# Minibinder variants against a cyanobacterial ADP-ribose pyrophosphatase

Target, ADP-ribose pyrophosphatase from Cyanophyceae (possibly a single domain): MTNTIALSKSLPIVQWEKFFDQFSGDNRGRHIAIEIIDSELGDQELIKNAPLLAMIYDRPDKGNSLAIEVGKDQMNYAHTVDSPTEISTAQNASGDIVAIWIADAAGRKTLVKLEA

Starting minibinder: DPDDYSLENRFVMPITEAQARAALAGLRAALKDPAVFERLRRKLLAFAKAGGAGGTVEIVVPFDSGAELERFHKTFTREFKKALRAERQ

Predicted structure:
């Protein structure tokens, strides 16, 4: 049994824009996977092993959305989560973020997994 | 090459009969090529006939661009949910 303790922290909404600006700068080029978890459809993997370019939160006066952009040199794919309602990070014991959970108004969860 | 990746939408779904019909409705709405739709329809039906109860089916749809992947994902999800709700009425 591997018991790796991952700390889950909910981010206050007022911090989302700044958090993702810093997260994008710190994690550009890390490989990620994007999964959708939906109670009716099940689990979908939209993309895996893709290099992160940015995660960008637009405040409600800008559209209230979170974009997840991937690509090596130019954006090749962007997934947009509309109307996110809750965002949490999962961190390993060293404080490195290993996953981001995004709940939205449609009741779906989007998981961004950061890979090695 | 660990940096290689492909634009694919990979589904892993538990299969009830209603979900299978809803998935077919979503694929019909979201796929542009009828031959691709018919191939995936046959795969889904073959899985259901083989007694897929208690299991999941994996459907992989590749794309040439990220815009096509995102459009497919949004259309498929919307039409799947619409069809599934109609099953429950």
């Amino acid at each position: 049994m591997t018991n790796t303790i991952a700390l889950s922290k909910s981010l206050p909404i007022v911090q989302w824009e700044k958090f993702f600006d810093q997260f994008s700068g710190d994690n550009r080029g890390r490989h990620i996977a994007i999964e959708i978890i939906d109670s009716e459809l099940g689990d979908q993997e939209l993309i895996k092993n893709a290099p992160l370019l940015a995660m960008i939160y637009d405040r409600p006066d800008k559209g209230n959305s979170l974009a997840i952009e991937v690509g090596k040199d130019q954006m090749n794919y962007a997934h947009t989560v509309d109307s996110p309602t809750e965002i949490s990070t999962a961190q390993n014991a060293s404080g490195d973020i290993v996953a981001i959970w995004i709940a939205d108004a449609a009741g779906r969860k989007t998981l961004v997994k950061l890979e090695a | 090459d660990p940096d290689d990746y492909s634009l694919e939408n990979r589904f892993v779904m538990p299969i009830t009969e209603a979900q299978a019909r809803a998935a077919l409705a979503g694929l019909r709405a979201a796929l542009k090529d009828p031959a691709v739709f018919e191939r995936l329809r046959r795969k889904l039906l073959a899985f259901a006939k083989a007694g897929g109860a208690g299991g999941t089916v994996e459907i992989v749809v590749p794309f040439d661009s990220g815009a096509e992947l995102e459009r497919f994902h949004k259309t498929f999800t919307r039409e799947f949910k619409k069809a599934l709700r109609a099953e429950r009425q």

Binding was never measured, and all structures and outcomes here are computational predictions.

## K81D

K81D, in the binder's third helix, came out ahead of the starting design in the prediction and became the running best. The lysine had formed salt bridges with target D38 and E40, whereas the aspartate paired with target R108. Binder F11 also gained contact with target L41, and binder Q19 a hydrogen bond to target E40, so the benefit may have extended beyond the new charge pair.

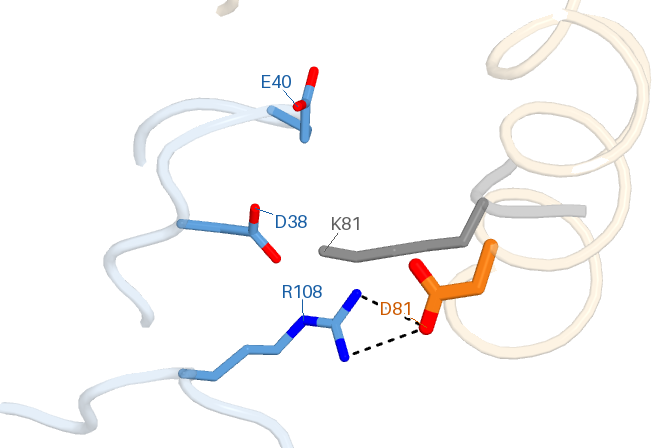
K81D near target D38, E40 and R108, with the old side chain gray, the new one orange and target residues blue. These views use one predicted model apiece and draw its polar contacts as dashes; a bond that most other predictions lack is treated as absent in the text.

## V12I

V12I, in the binder's first strand, ranked better and was carried forward. Both residues made the same backbone hydrogen bond with target D43, and both are β-branched and suit a strand. The contacts did not explain the gain.

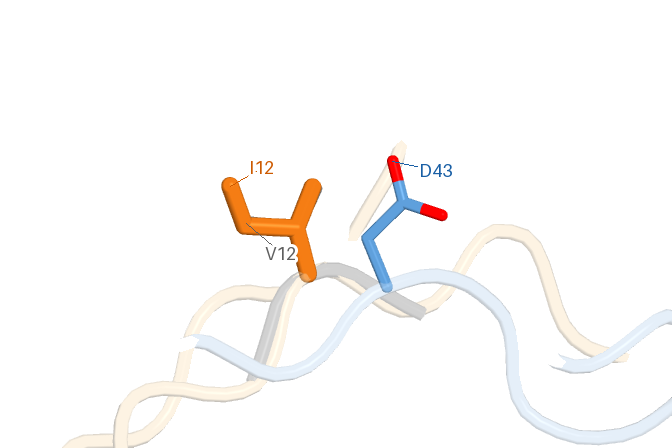
V12I beside target D43.

## F11L

F11L, on the same strand, was predicted to be harmful and was dropped. Leucine still lay against target L41 and Q44, but the larger, flat phenylalanine ring probably covered them better.

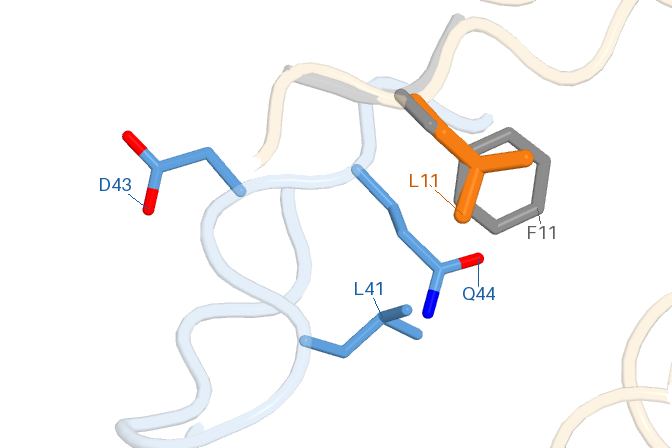
F11L with target L41, D43 and Q44.

## F11L and E87A

Combining F11L with E87A, in the third helix, left the variant far behind the running best. The binder could no longer be placed reliably. Its E87 had made no consistent target contact, so the contacts did not explain why the pair fared worse than F11L alone.

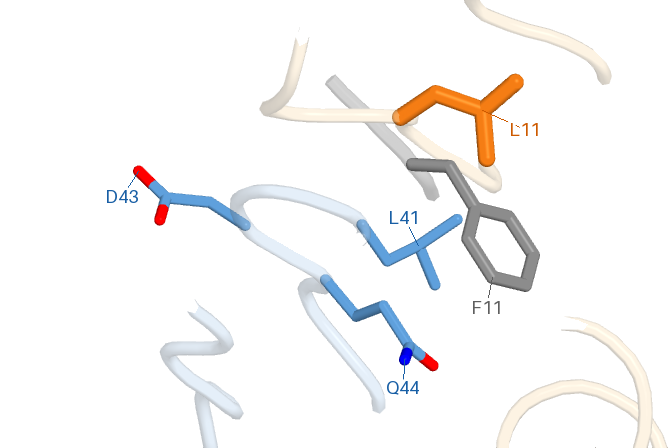
F11L with target L41, D43 and Q44, the variant overlaid on the earlier design's pose.

## N9L

The first-strand change N9L was expected to hurt badly. Asparagine had hydrogen-bonded to target Q44, and with leucine the binding mode became uncertain. Leucine's side chain cannot make that bond, which may explain the loss.

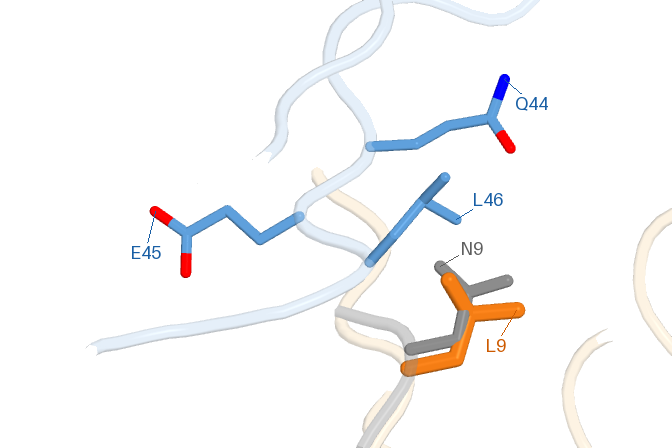
N9L near target Q44, E45 and L46.

## Y5F and E8V

Y5F, in the binder's opening loop, and E8V, in its first strand, were together predicted to be harmless, though no improvement, and were not kept. Tyrosine had rested against target I47, N49, A50 and P51 and hydrogen-bonded to N76. Phenylalanine, lacking the hydroxyl, only touched I47 and N76.

Binder E8 had grazed target E45, L46 and I47, while valine made a backbone hydrogen bond with E45. Binder D4 lost its bond to target N49 and binder M13 its contact with target L41, but binder R10 no longer sat near the like charge of target K48. Gains and losses may have cancelled.

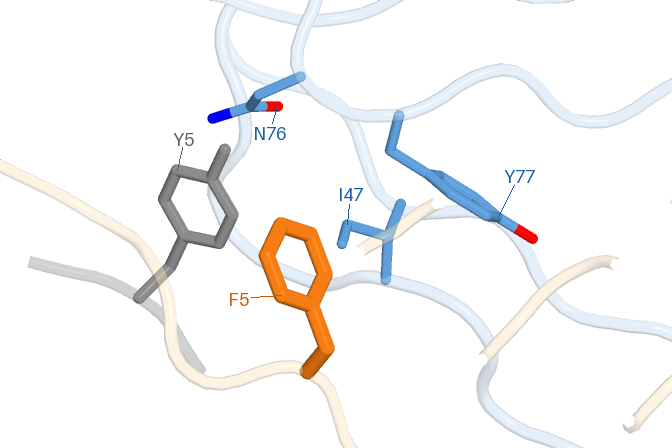
Y5F with target I47, N76 and Y77, the old binder overlaid on the new pose.

## L84Y

L84Y, in the third helix, was inferior by the score. Either side chain leaned on target E40, but binder Q19 lost a hydrogen bond to that glutamate. The bulkier ring may have disturbed the fit around it.

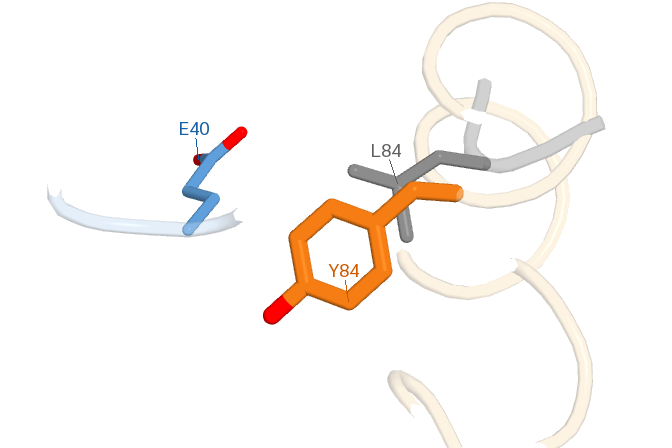
L84Y against target E40.

## R10N

With R10N in the first strand, the design ranked much worse. Arginine had joined target E45 through a backbone hydrogen bond, side-chain packing and a salt bridge, despite the nearby positive charge of target K48. The short, neutral asparagine gave no dependable docked structure, suggesting that arginine's reach and charge helped anchor the strand.

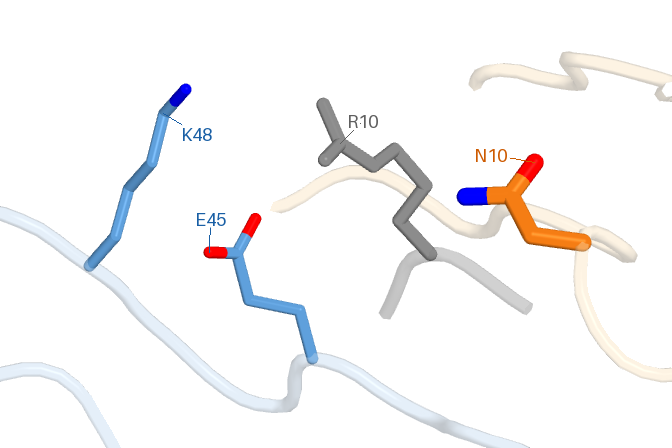
R10N with target E45 and K48, the variant overlaid on the earlier design's pose.

## E70M

E70M, in the third helix, was predicted to be very harmful. Glutamate had nestled against target Y77 and H79, hydrogen-bonding to both and to the T80 backbone. Methionine offered only packing, with Y77 and A78. Binder K74 also lost its bond to the target T80 backbone and its salt bridge with D82. This patch apparently needed a polar partner.

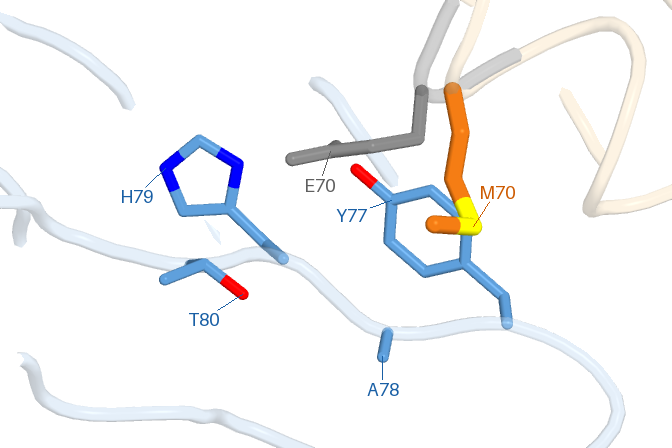
E70M among target Y77, A78, H79 and T80.

## N9Y

The strand change N9Y came out behind in the prediction. Tyrosine kept a hydrogen bond to target Q44 and added packing with Q44 and L46, but binder H73 lost its own bond to Q44. Retaining a polar group may be why tyrosine cost less than leucine, while its bulk may have disrupted the neighbouring bond.

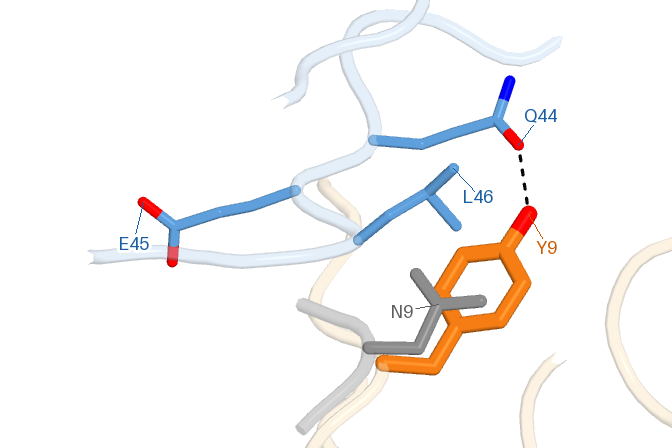
N9Y near target Q44, E45 and L46.

## F80N

F80N, in the third helix, was far inferior by the score. Phenylalanine had covered target E40 and L41, whereas asparagine reached only L41. Binder F11 and M13 lost contact with L41, and binder Q19 lost a bond to E40, although binder F76 gained contact with target Q44. The ring probably held together a hydrophobic cluster around L41.

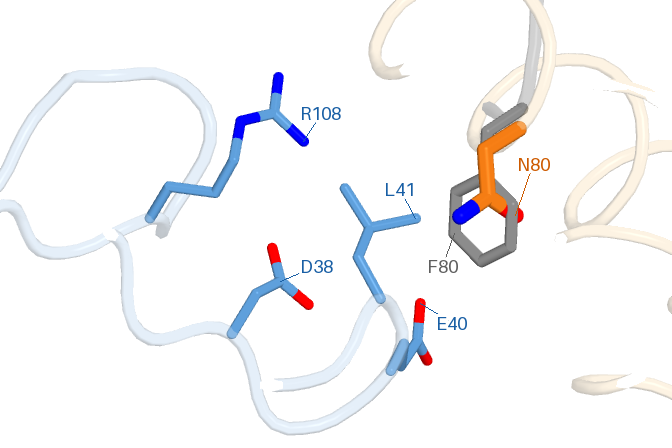
F80N with target D38, E40, L41 and R108.

## D1W and P14N

D1W at the binder's N-terminus and P14N in the loop after its first strand were jointly expected to help, and this variant became the running best. Neither residue at position 1 touched the target consistently. Proline had brushed target L41 and G42, and asparagine brushed only L41. Binder D4 and Y5 both lost contact with target N49. The contacts did not account for the gain, and neither change was tested alone.

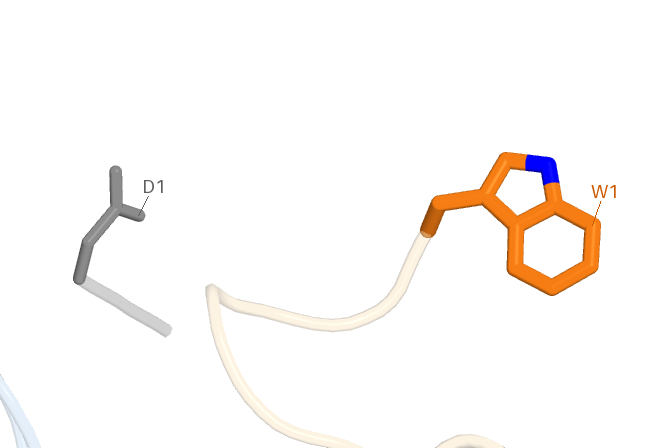
D1W, with the old binder overlaid on the new pose and no target residue close enough to draw.

## E8R and M13R

The first-strand pair E8R and M13R ranked far worse. Binder position 8 went from glancing contacts to a salt bridge with target E45, but brought a positive charge near target K48. Binder M13 had rested on target L41, whereas its replacement found no stable partner. Binder I15 also left L41, and binder H73 lost its bond to target Q44, although binder D81 was no longer close to the like-charged target D38. Weaker packing around L41 was a plausible cause, but the two changes were not separated.

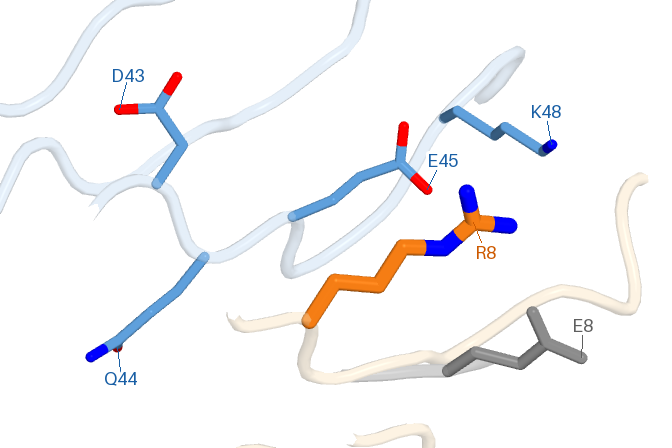
E8R with target D43, Q44, E45 and K48, the old binder overlaid on the new pose.

## E8V

On its own, E8V was expected to hurt. Like glutamate, valine only skimmed target E45, L46 and I47, without the backbone bond seen alongside Y5F. Binder W1 gained contact with target N76 and binder D81 moved clear of target D38, but binder I15 lost target L41. That indirect loss may have outweighed the gains.

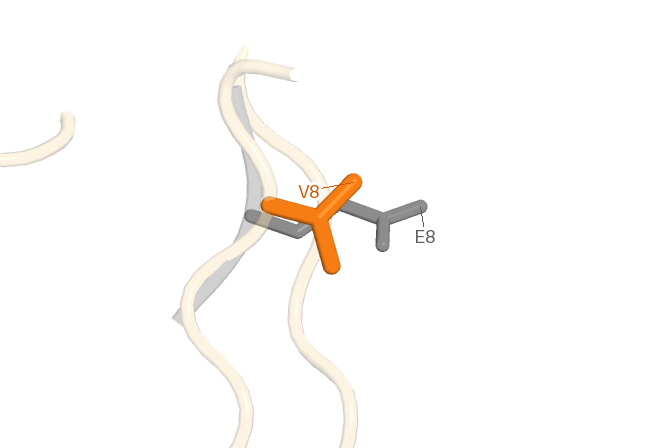
E8V, with no target residue close enough to draw.

## M13Q

M13Q, in the first strand, fell far behind in the prediction. Glutamine still touched target L41, but binder I15 no longer did, and binder H73 lost its bond to target Q44. Binder W1 and Y5 gained contacts with target N76 and N49, respectively. As with arginine here, a polar side chain seemed a poor substitute for methionine beside L41.

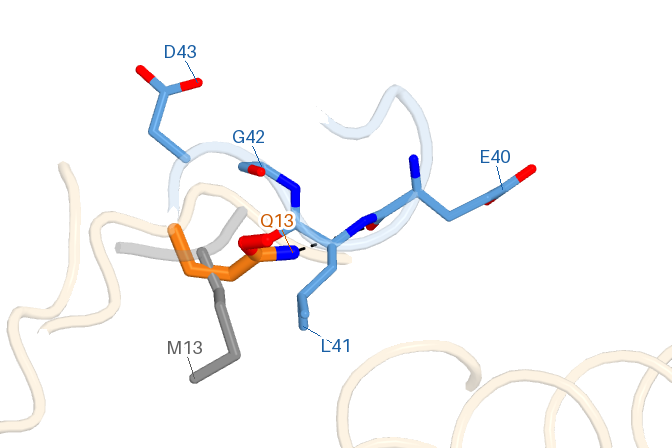
M13Q near target E40, L41, G42 and D43.

## F11L and M13Q

Together, F11L and M13Q were predicted to be strongly harmful. Binder position 11 kept target Q44 but lost L41, as binder I15 also did, while glutamine at 13 still touched it. Binder I12 gained packing with target D43, and binder D81 moved clear of target D38. Each change had already ranked worse alone, and the pair likely eroded the same hydrophobic cluster.

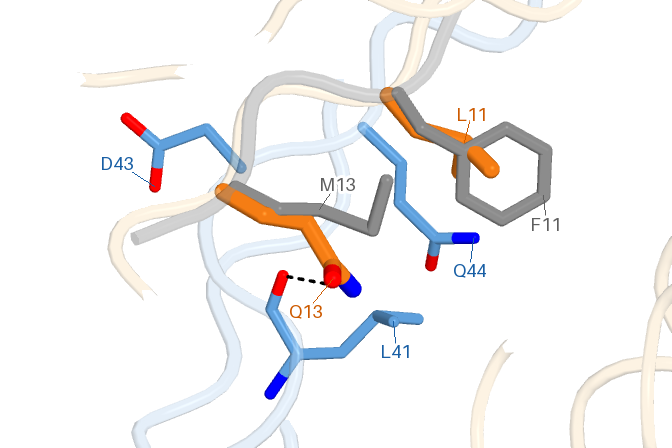
F11L and M13Q with target L41, D43 and Q44.

## Overall best design

The best design carried D1W, V12I, P14N and K81D. It ranked far better than the start, and its interface was predicted with confidence.

Final sequence: WPDDYSLENRFIMNITEAQARAALAGLRAALKDPAVFERLRRKLLAFAKAGGAGGTVEIVVPFDSGAELERFHKTFTREFDKALRAERQ

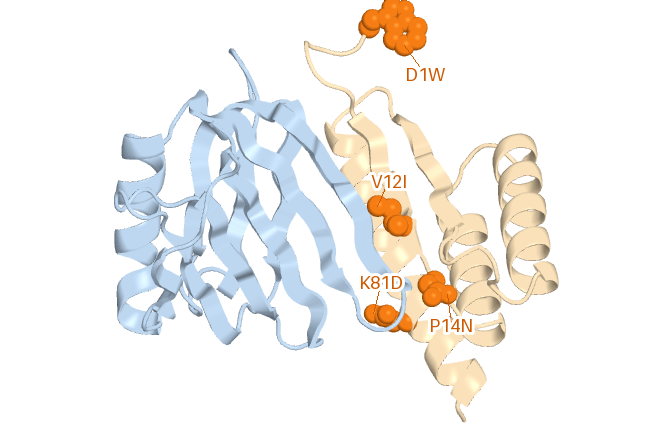
The final complex, with the target pale blue, the binder pale orange and side chains that differ from the start as orange spheres.

## What this target wants

The predictions favored a binder strand paired with the target's edge, through backbone bonds from R10 to target E45 and from I12 to target D43. They also favored hydrophobic cover for target L41, supplied by binder F11, M13, I15, F76 and F80. Aromatic rings at 11 and 80 and methionine at 13 outranked the smaller or more polar replacements tried.

Around that core, the preferred partners were polar: binder N9 for target Q44, R10 for target E45, E70 for target Y77, H79 and T80, and D81 for target R108, despite nearby D38. Binder H73 bonded to target Q44, K74 to target T80 and D82, and Q19 and R88 to target E40, though these positions were never varied.

The predictions argued against nonpolar replacements at binder positions 9 and 70, a short neutral residue at 10, and bulky tyrosine at 9 or 84. Keeping a residue's own contacts was often not enough when its neighbours lost theirs.